User: What is the target?

Reply: It is a bacterial protein containing a Roadblock/LAMTOR2 domain.

User: The target sequence is: MLKHLLISNDGLMIASALPTGVDEDRVGAMSAALLSLGDRAGRELARGSIDRIMIQGEKGYVIMTSSGDEAVLTIMAKPNAKLGLIFLDIKRASEALAKLI

The starting nanobody is: QVQLVESGGGLVQAGGSLRLSCVVSGSIDSFLAAGWYRQAPGKQRELVAAILSNDVPFYVDSVKGRFTISKDNAKKTVYLQMNSLKPEDTADYFCNLVQEDSSGDSVWGQGTQVTVSS

Co-folded model of the target and the binder:
């Protein structure tokens, strides 16, 4: 069962596991569904296993990745975020959480 | 080789507080995360809280709002502040580290016992 973990990284903001006003179960379900569809699309389009899904909107990014078989890491970032640094942080966090769980 | 020593456990009444410490010694180049785990008799060890190297914390649902994980890099110490303790929190508590290199898996320490009486 994938566990939902929410981290906001606008370069500065970190959403706790229990942010007020955020429905963790709904965000978790959406993230898991998107990752599942993305993984299937990646296989169909000969891109192999996916690393992440990124939603780029006018007010920034939502980036979702699996952390092992047990968790989903979801990160929100502002539009001016330095994506290269964010991707590095996500990779480190995903690896660490997968080993912790 | 990394060594982990847990301390701070004890007997406490329900509603009470304890602060656990995990002192890390040995060769540590860098780490990705630290975690606190607990194991009740006859049960598997489970993660309770984690803190990433950038100080981002994570908690399992059963302890959110009651437990706080933190670290002090200068003292090589990871803490778990446990508030509003309940009898179901009774367990042996262990810490562990995740490192970047081939030493990512640490040997478990002896743990520290927390007993919460009603």
């Amino acid at each position: 069962m994938l566990k939902h973990l929410l981290i906001s990284n606008d370069g500065l903001m970190i959403a706790s596991a229990l942010p007020t006003g955020v429905d963790e179960d709904r965000v978790g379900a959406m993230s898991a569904a998107l990752l599942s569809l993305g993984d299937r699309a990646g296989r169909e389009l000969a891109r192999g296993s996916i690393d992440r899904i990124m939603i780029q909107g006018e007010k920034g990014y939502v980036i979702m990745t699996s952390s092992g078989d047990e968790a989903v890491l979801t990160i929100m970032a502002k539009p001016n975020a330095k994506l290269g640094l964010i991707f590095l942080d996500i990779k480190r966090a995903s690896e660490a959480l997968a080993k912790l769980i | 080789q990394v060594q982990l020593v847990e301390s701070g456990g004890g007997l406490v009444q329900a509603g009470g507080s304890l602060r656990l410490s995990c002192v890390v010694s040995g060769s540590i180049d860098s780490f990705l995360a630290a975690g606190w785990y607990r194991q009740a008799p006859g049960k598997q060890r489970e993660l309770v809280a984690a803190i990433l190297s950038n100080d981002v914390p994570f908690y399992v649902d059963s302890v959110k709002g009651r437990f706080t994980i933190s670290k002090d890099n200068a003292k090589k110490t990871v803490y778990l502040q446990m508030n509003s303790l309940k009898p179901e929190d009774t367990a042996d508590y262990f810490c562990n580290l995740v490192q970047e290199d081939s030493s990512g898996d640490s040997v478990w320490g002896q743990g520290t016992q927390v007993t919460v009486s009603s």

Where does it sit, numbering each chain sequentially?

Reply: It lies against a target helix carrying Arg92, Ala93, Ala96, Leu97, Lys99 and Leu100, and reaches Leu5 on a nearby strand. The structures and outcomes here all come from computation, not from measurement.

User: Are the binder swaps Ala33Ser, Gly35Asn and Val56Ile likely to hurt the interaction?

Reply: Yes, they likely hurt it badly, leaving no reliable pose. Ala33 and Gly35 in CDR1 lie by target Leu100, whose greasy side chain may disfavor polar neighbors. Val56 in CDR2 has no stable contact to lose.

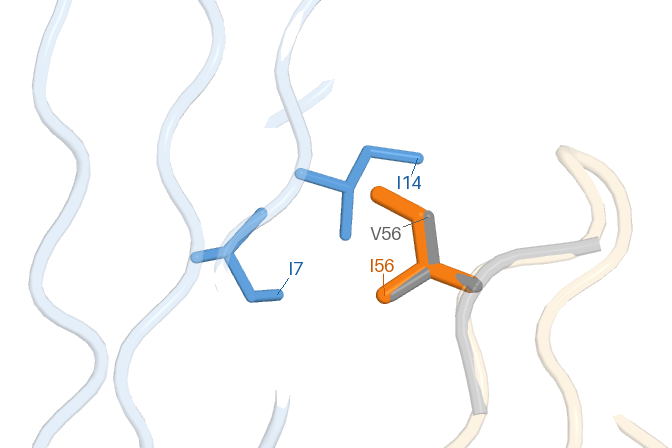
Val56Ile is overlaid on the parent's pose near target Ile7 and Ile14, with the old side chain gray, the new orange and target residues blue. Each close-up shows one of several predicted models, with close polar atoms joined by dashes; the discussion ignores those that don't recur across predictions.

User: After Leu32Lys, Ala33Phe, Phe58Val and Val98Trp, how well does it bind?

Reply: Probably far less well, and its placement becomes uncertain. Lys32 would bring positive charge beside target Arg92, while Val58 shortens a side chain resting on target Leu5, Leu73 and Leu97. Positions 33 and 98 also crowd more bulk toward target Leu100.

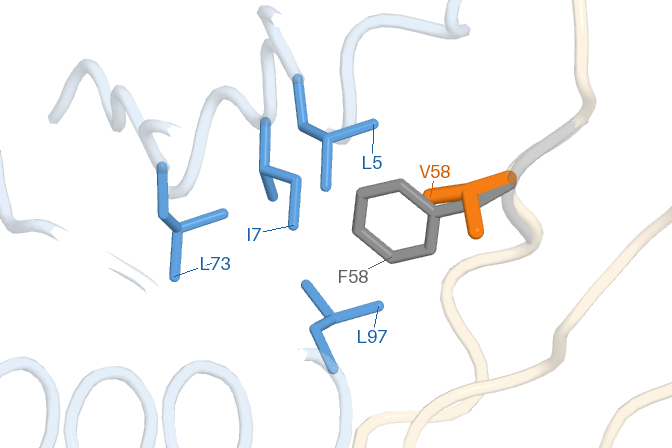
Phe58Val is overlaid on the parent's pose near target Leu5, Leu73 and Leu97.

User: Is the variant with Leu32Glu, Gly35Ala, Leu52Phe and Phe58Tyr a downgrade from the parent sequence?

Reply: Yes, a large predicted downgrade, with no dependable pose. The parent's Leu32, Leu52 and Phe58 all make nonpolar contacts, Leu52 with target Ala93 and Leu97. Adding a charge or hydroxyl there could be costly, but no swap is isolated.

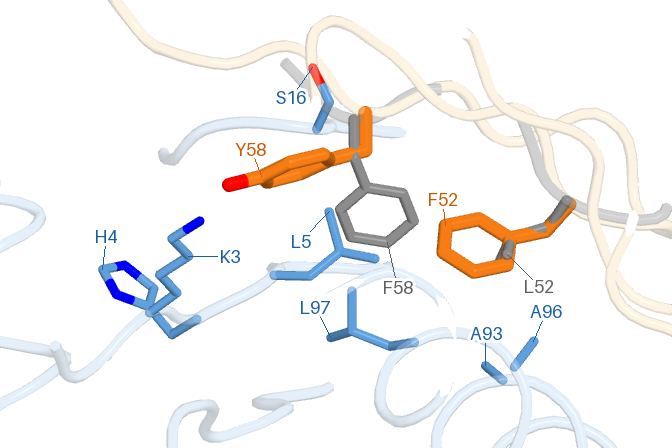
Phe58Tyr and Leu52Phe appear with target Leu5, Ala93, Ala96 and Leu97.

User: Would Tyr59Trp make a stronger or weaker candidate?

Reply: Neither; it seems equivalent, so the parent sequence stays. Tyr59 in CDR2 has no lasting contact, and tryptophan only grazes target residues 14 to 17. Binder Pro57 gains a backbone hydrogen bond to target His4, while Leu52 loses target Leu97.

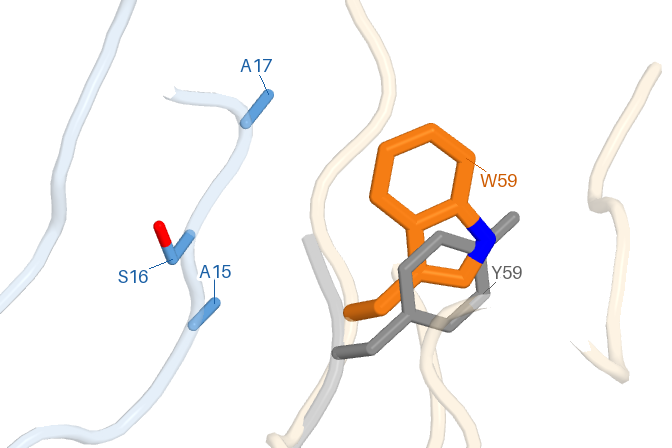
Tyr59Trp appears with target Ala15, Ser16 and Ala17.

User: With Leu32Ile, Ser53Arg, Val56Tyr and Phe58Pro, would it lose grip?

Reply: Yes, its predicted grip loosens, and the pose is unclear. Arg53 replaces a serine next to target Arg92, risking repulsion. Proline removes the Phe58 ring from its leucine patch and may distort the binder's backbone.

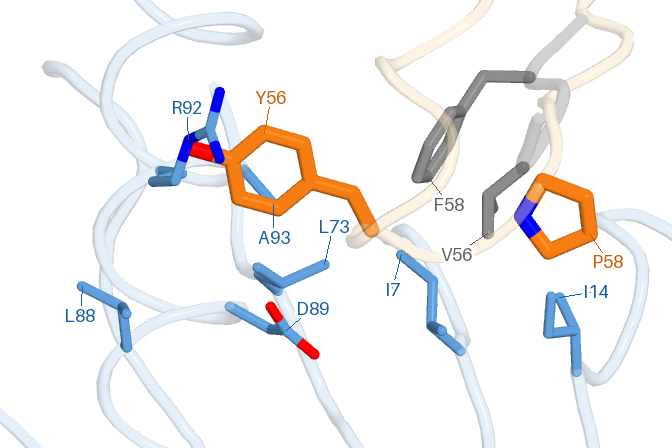
Phe58Pro and Val56Tyr are overlaid on the parent's pose near target Ile7, Leu73 and Ala93.

User: Are Ala34Ile, Ser53Thr and Phe58Val likely to hurt?

Reply: Yes, they likely do, and no trustworthy pose emerges. Ala34 and Ser53 only brush the target, so shrinking the well-packed Phe58 is a plausible cause, though unproven.

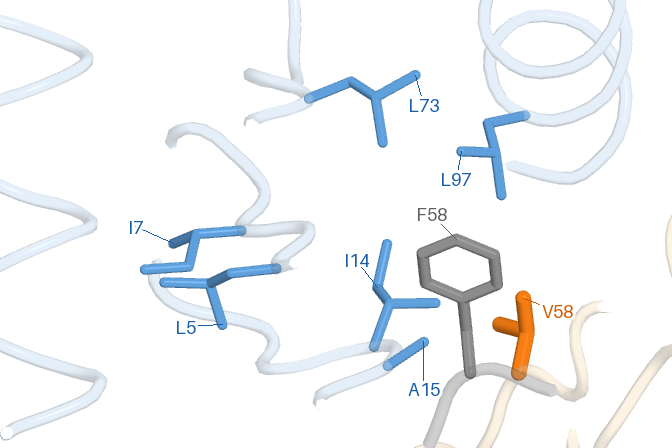
Phe58Val appears with target Leu5, Leu73 and Leu97.

User: How well does it bind after Gly35Met alone?

Reply: Probably much less well, without a settled pose. Gly35 sits just against target Leu100. Since the asparagine and alanine variants also fare badly, I infer there is little room for a side chain here.

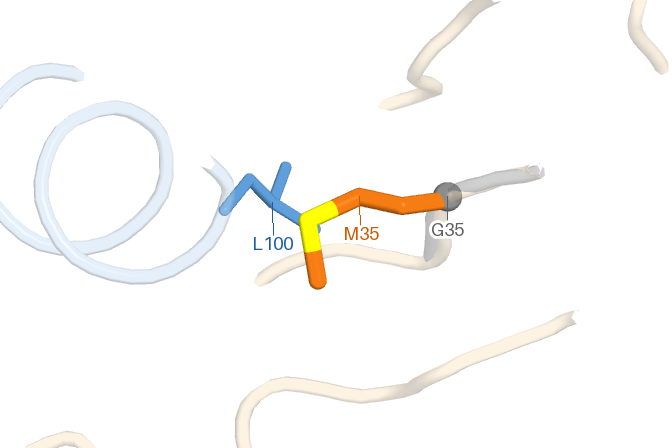
Gly35Met is overlaid on the parent's pose beside target Leu100.

User: Do Leu32Val, Ser53Asn and Tyr59Phe amount to a downgrade?

Reply: Yes, a predicted downgrade, with uncertain placement. Valine may not reach target Arg92 and Ala96 as Leu32 does. The other two positions contribute little contact in the parent sequence.

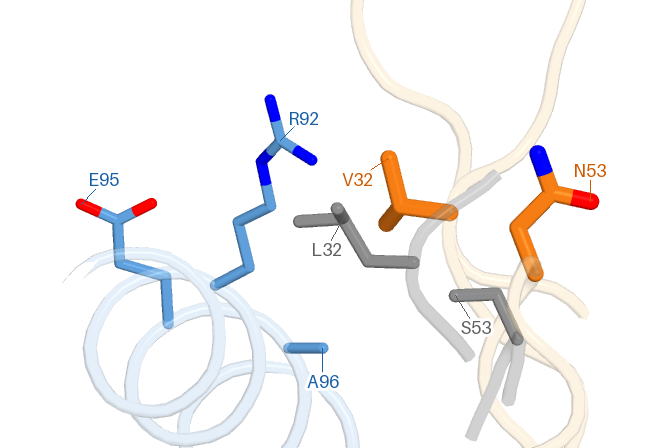
Leu32Val and Ser53Asn appear with target Arg92, Glu95 and Ala96.

User: Is the candidate stronger or weaker with Phe31Tyr, Leu32Thr, Phe58Tyr and Glu100Asp?

Reply: Much weaker, it seems, with no convincing pose. Two nonpolar contact residues, Leu32 and Phe58, gain hydroxyls. Shortening Glu100 in CDR3 might also strain its salt bridge to target Arg92.

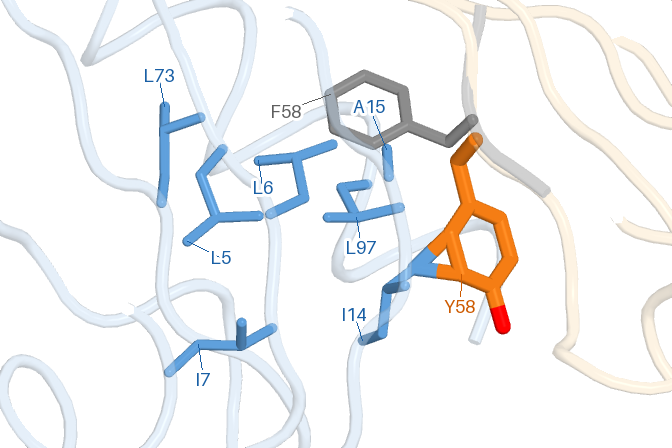
Phe58Tyr appears with target Leu5, Leu73 and Leu97.

User: Would Val56Trp cost it grip?

Reply: No, its predicted grip tightens, and this becomes the parent sequence. Where valine makes no consistent contact, tryptophan lies against target Ile75, Asp89 and Ala93. Its broad ring apparently covers unused surface, outweighing the packing lost between binder Tyr37 and target Leu100.

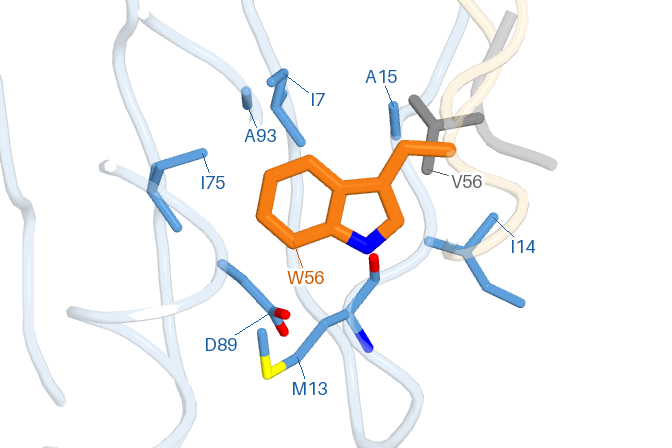
Val56Trp appears with target Ile7, Ile75, Asp89 and Ala93.

User: Are Leu52Ile, Asn54His and Val98Asn likely to hurt?

Reply: Yes, they likely hurt a great deal, and are dropped. Ile52 adds target Ala96 and Leu97, and His54 hydrogen-bonds to target Asp89, so those contacts don't explain it. Polar Asn98, however, loses valine's snug fit against target Lys99 and Leu100, which may matter more.

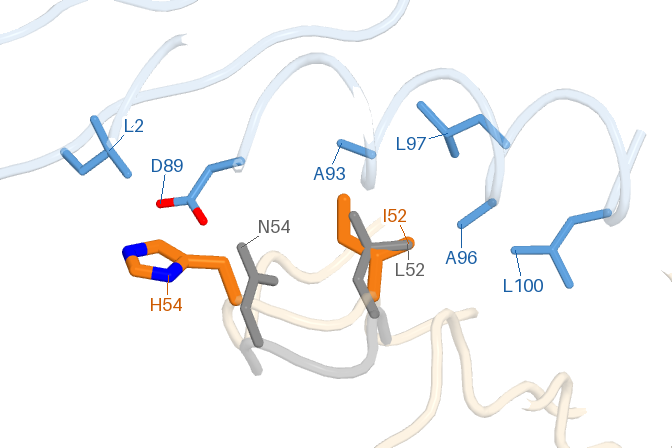
Leu52Ile and Asn54His appear with target Asp89, Ala93, Ala96 and Leu97.

User: After Ala33Gly, Leu52Phe and Asn54Ser, how well does it bind?

Reply: Probably better, and all three enter the parent sequence. Leu52 rests only on target Ala93, whereas phenylalanine also spans Leu5, Ala96 and Leu97. Ser54 settles against target Asp89. Gly33 gives up target Leu100, which binder Tyr37 regains, and binder Phe58 loses target Leu73 and Leu97. The wider ring plausibly helps, but Leu52Phe also appears in an earlier losing variant, so context matters.

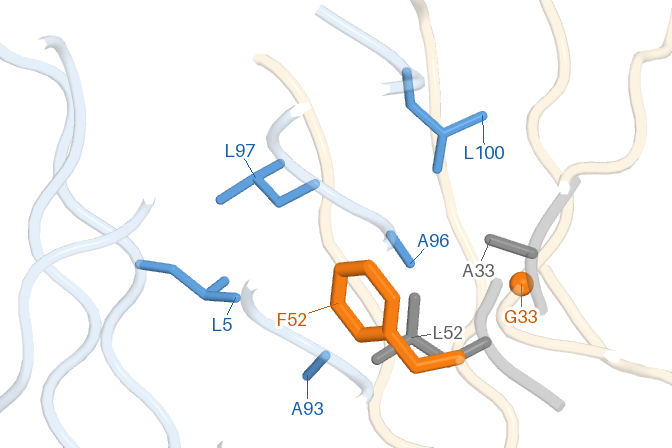
Leu52Phe and Ala33Gly appear with target Leu5, Ala93, Ala96, Leu97 and Leu100.

User: Should Ser103Asp count as a downgrade?

Reply: No, it is predicted to be a lateral move, and isn't kept. Neither residue at this CDR3 position holds on to the target, so the added charge probably faces solvent.

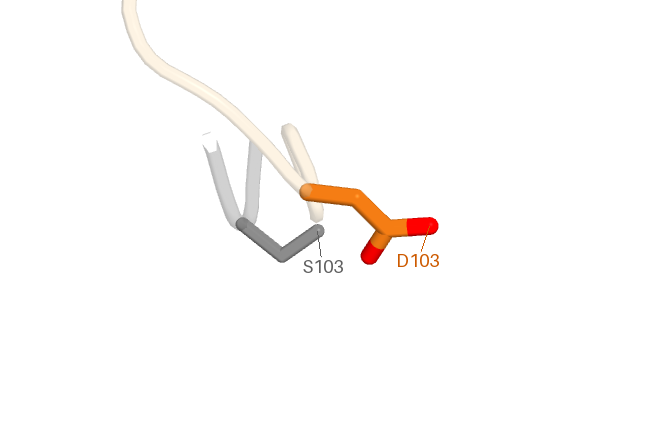
Ser103Asp appears with no target residue close enough to draw.

User: Do Phe52Met, Pro57Ile and Glu100Trp make it stronger or weaker?

Reply: Far weaker, it seems, and the pose becomes unreliable. Flexible methionine replaces the ring covering the target's hydrophobic patch, and losing Pro57 may loosen CDR2. Glu100, which now makes a backbone hydrogen bond to target Lys99, becomes much bulkier.

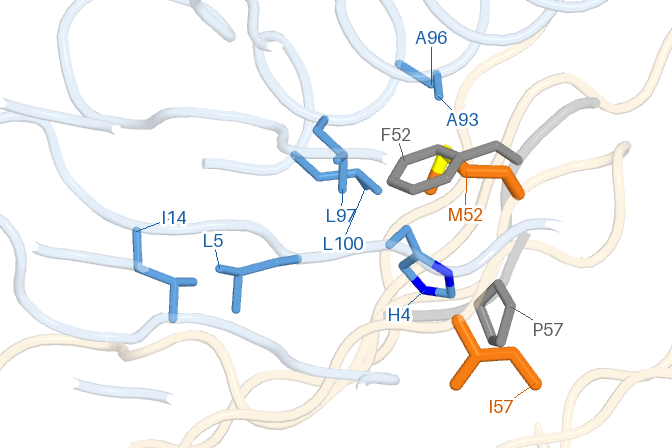
Phe52Met and Pro57Ile appear with target Leu5, Ile14, Ala93 and Leu97.

User: Would it lose grip with Ala50Leu, Phe58Trp, Tyr59Gly and Gly104Gln?

Reply: No, its predicted grip tightens greatly, giving a new parent sequence. Leu50 in CDR2 presses on target Leu100, which alanine only skims, and Trp58 keeps the contact with target Leu5. Gly59 and Gln104 have no regular partners. Binder Trp56 gains a hydrogen bond to target Asn9, while Tyr37 loses its packing and Glu100 its backbone bond. Fuller hydrophobic packing is a reasonable inference, though the four swaps can't be separated.

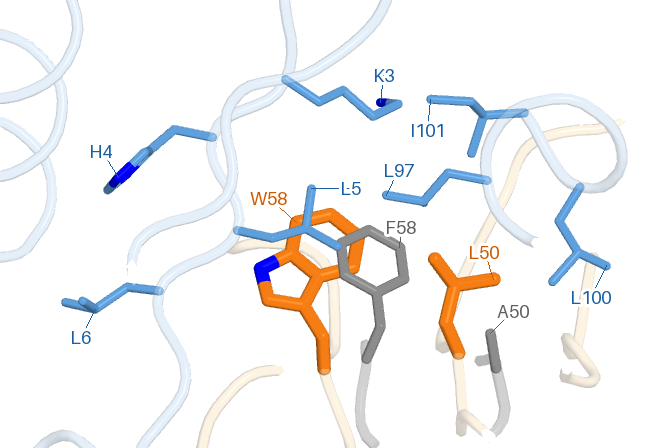
Phe58Trp and Ala50Leu appear with target Leu5, Leu97 and Leu100.

User: Are Phe52Leu, Trp56Val, Trp58Leu and Glu100Asp likely to hurt?

Reply: Yes, they likely hurt severely, leaving no credible pose. Three CDR2 rings give way to smaller side chains, presumably uncovering the target's hydrophobic surface from Leu5 and Ile7 to Leu97. Binder Glu100 has only glancing contacts by now.

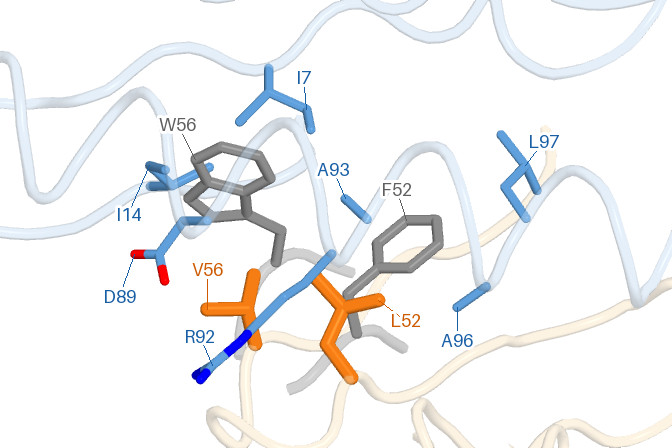
Trp56Val and Phe52Leu appear with target Ile7, Asp89, Ala93 and Leu97.

User: How well does it bind after Ser53Asp, Ser54Asn and Trp56Ile?

Reply: Probably far less well, with its position in doubt. Isoleucine cannot make Trp56's hydrogen bond to target Asn9, and is unlikely to match its reach across target Ile7, Ile75, Ile86 and Ile90. Asn54 also replaces the serine nestled against target Asp89.

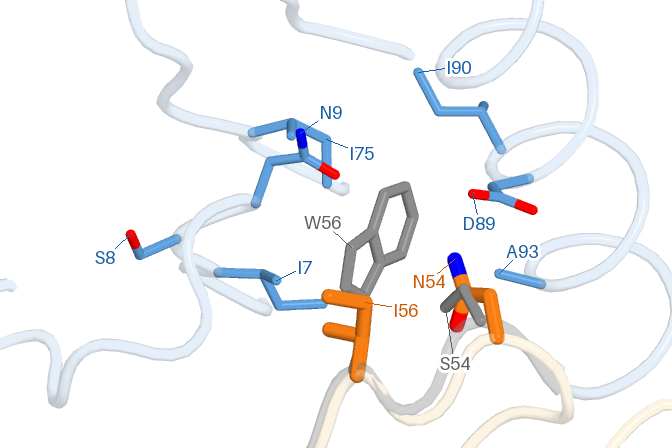
Trp56Ile and Ser54Asn are overlaid on the parent's pose near target Ile7, Asn9, Ile75 and Asp89.

User: Which design is best overall?

Reply: It is the one carrying Ala33Gly, Ala50Leu, Leu52Phe, Asn54Ser, Val56Trp, Phe58Trp, Tyr59Gly and Gly104Gln. It is predicted to bind far better than the start, with a confidently modelled interface.

Its sequence is: QVQLVESGGGLVQAGGSLRLSCVVSGSIDSFLGAGWYRQAPGKQRELVALIFSSDWPWGVDSVKGRFTISKDNAKKTVYLQMNSLKPEDTADYFCNLVQEDSSQDSVWGQGTQVTVSS

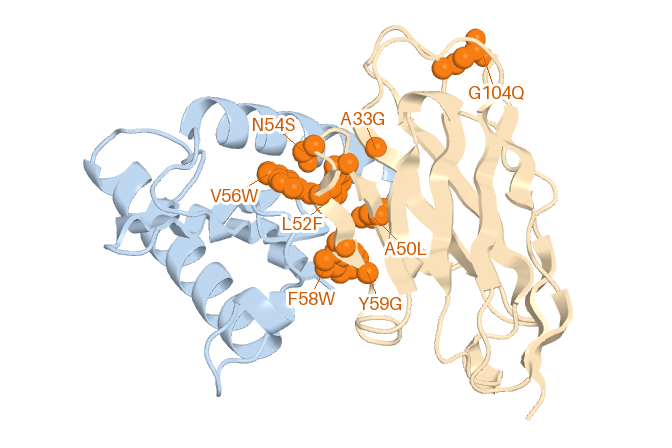
The final complex shows the target in pale blue, the binder in pale orange and the changed side chains as orange spheres.

User: What does this target want from a binder?

Reply: The predictions favor large aromatics in CDR2, covering the hydrophobic surface between the target's helix and strands. Trp56 has the clearest support, since it helps on its own. Phe52, over target Ala93, Ala96 and Leu97, and Trp58, on target Leu5, succeed as parts of combinations.

Around target Leu100, they favor nonpolar Leu50 and Val98, with framework Tyr37 hydrogen-bonding to the target backbone. The best design also keeps Leu32 against target Arg92, a small Ser54 by target Asp89, and framework Lys64 in a salt bridge with target Glu24.

They disfavor a side chain at binder position 35 and, on evidence from combined swaps, smaller replacements for the CDR2 rings or polar residues at 32 and 98. Swaps with little target contact, as at 59 and 103, change little on their own.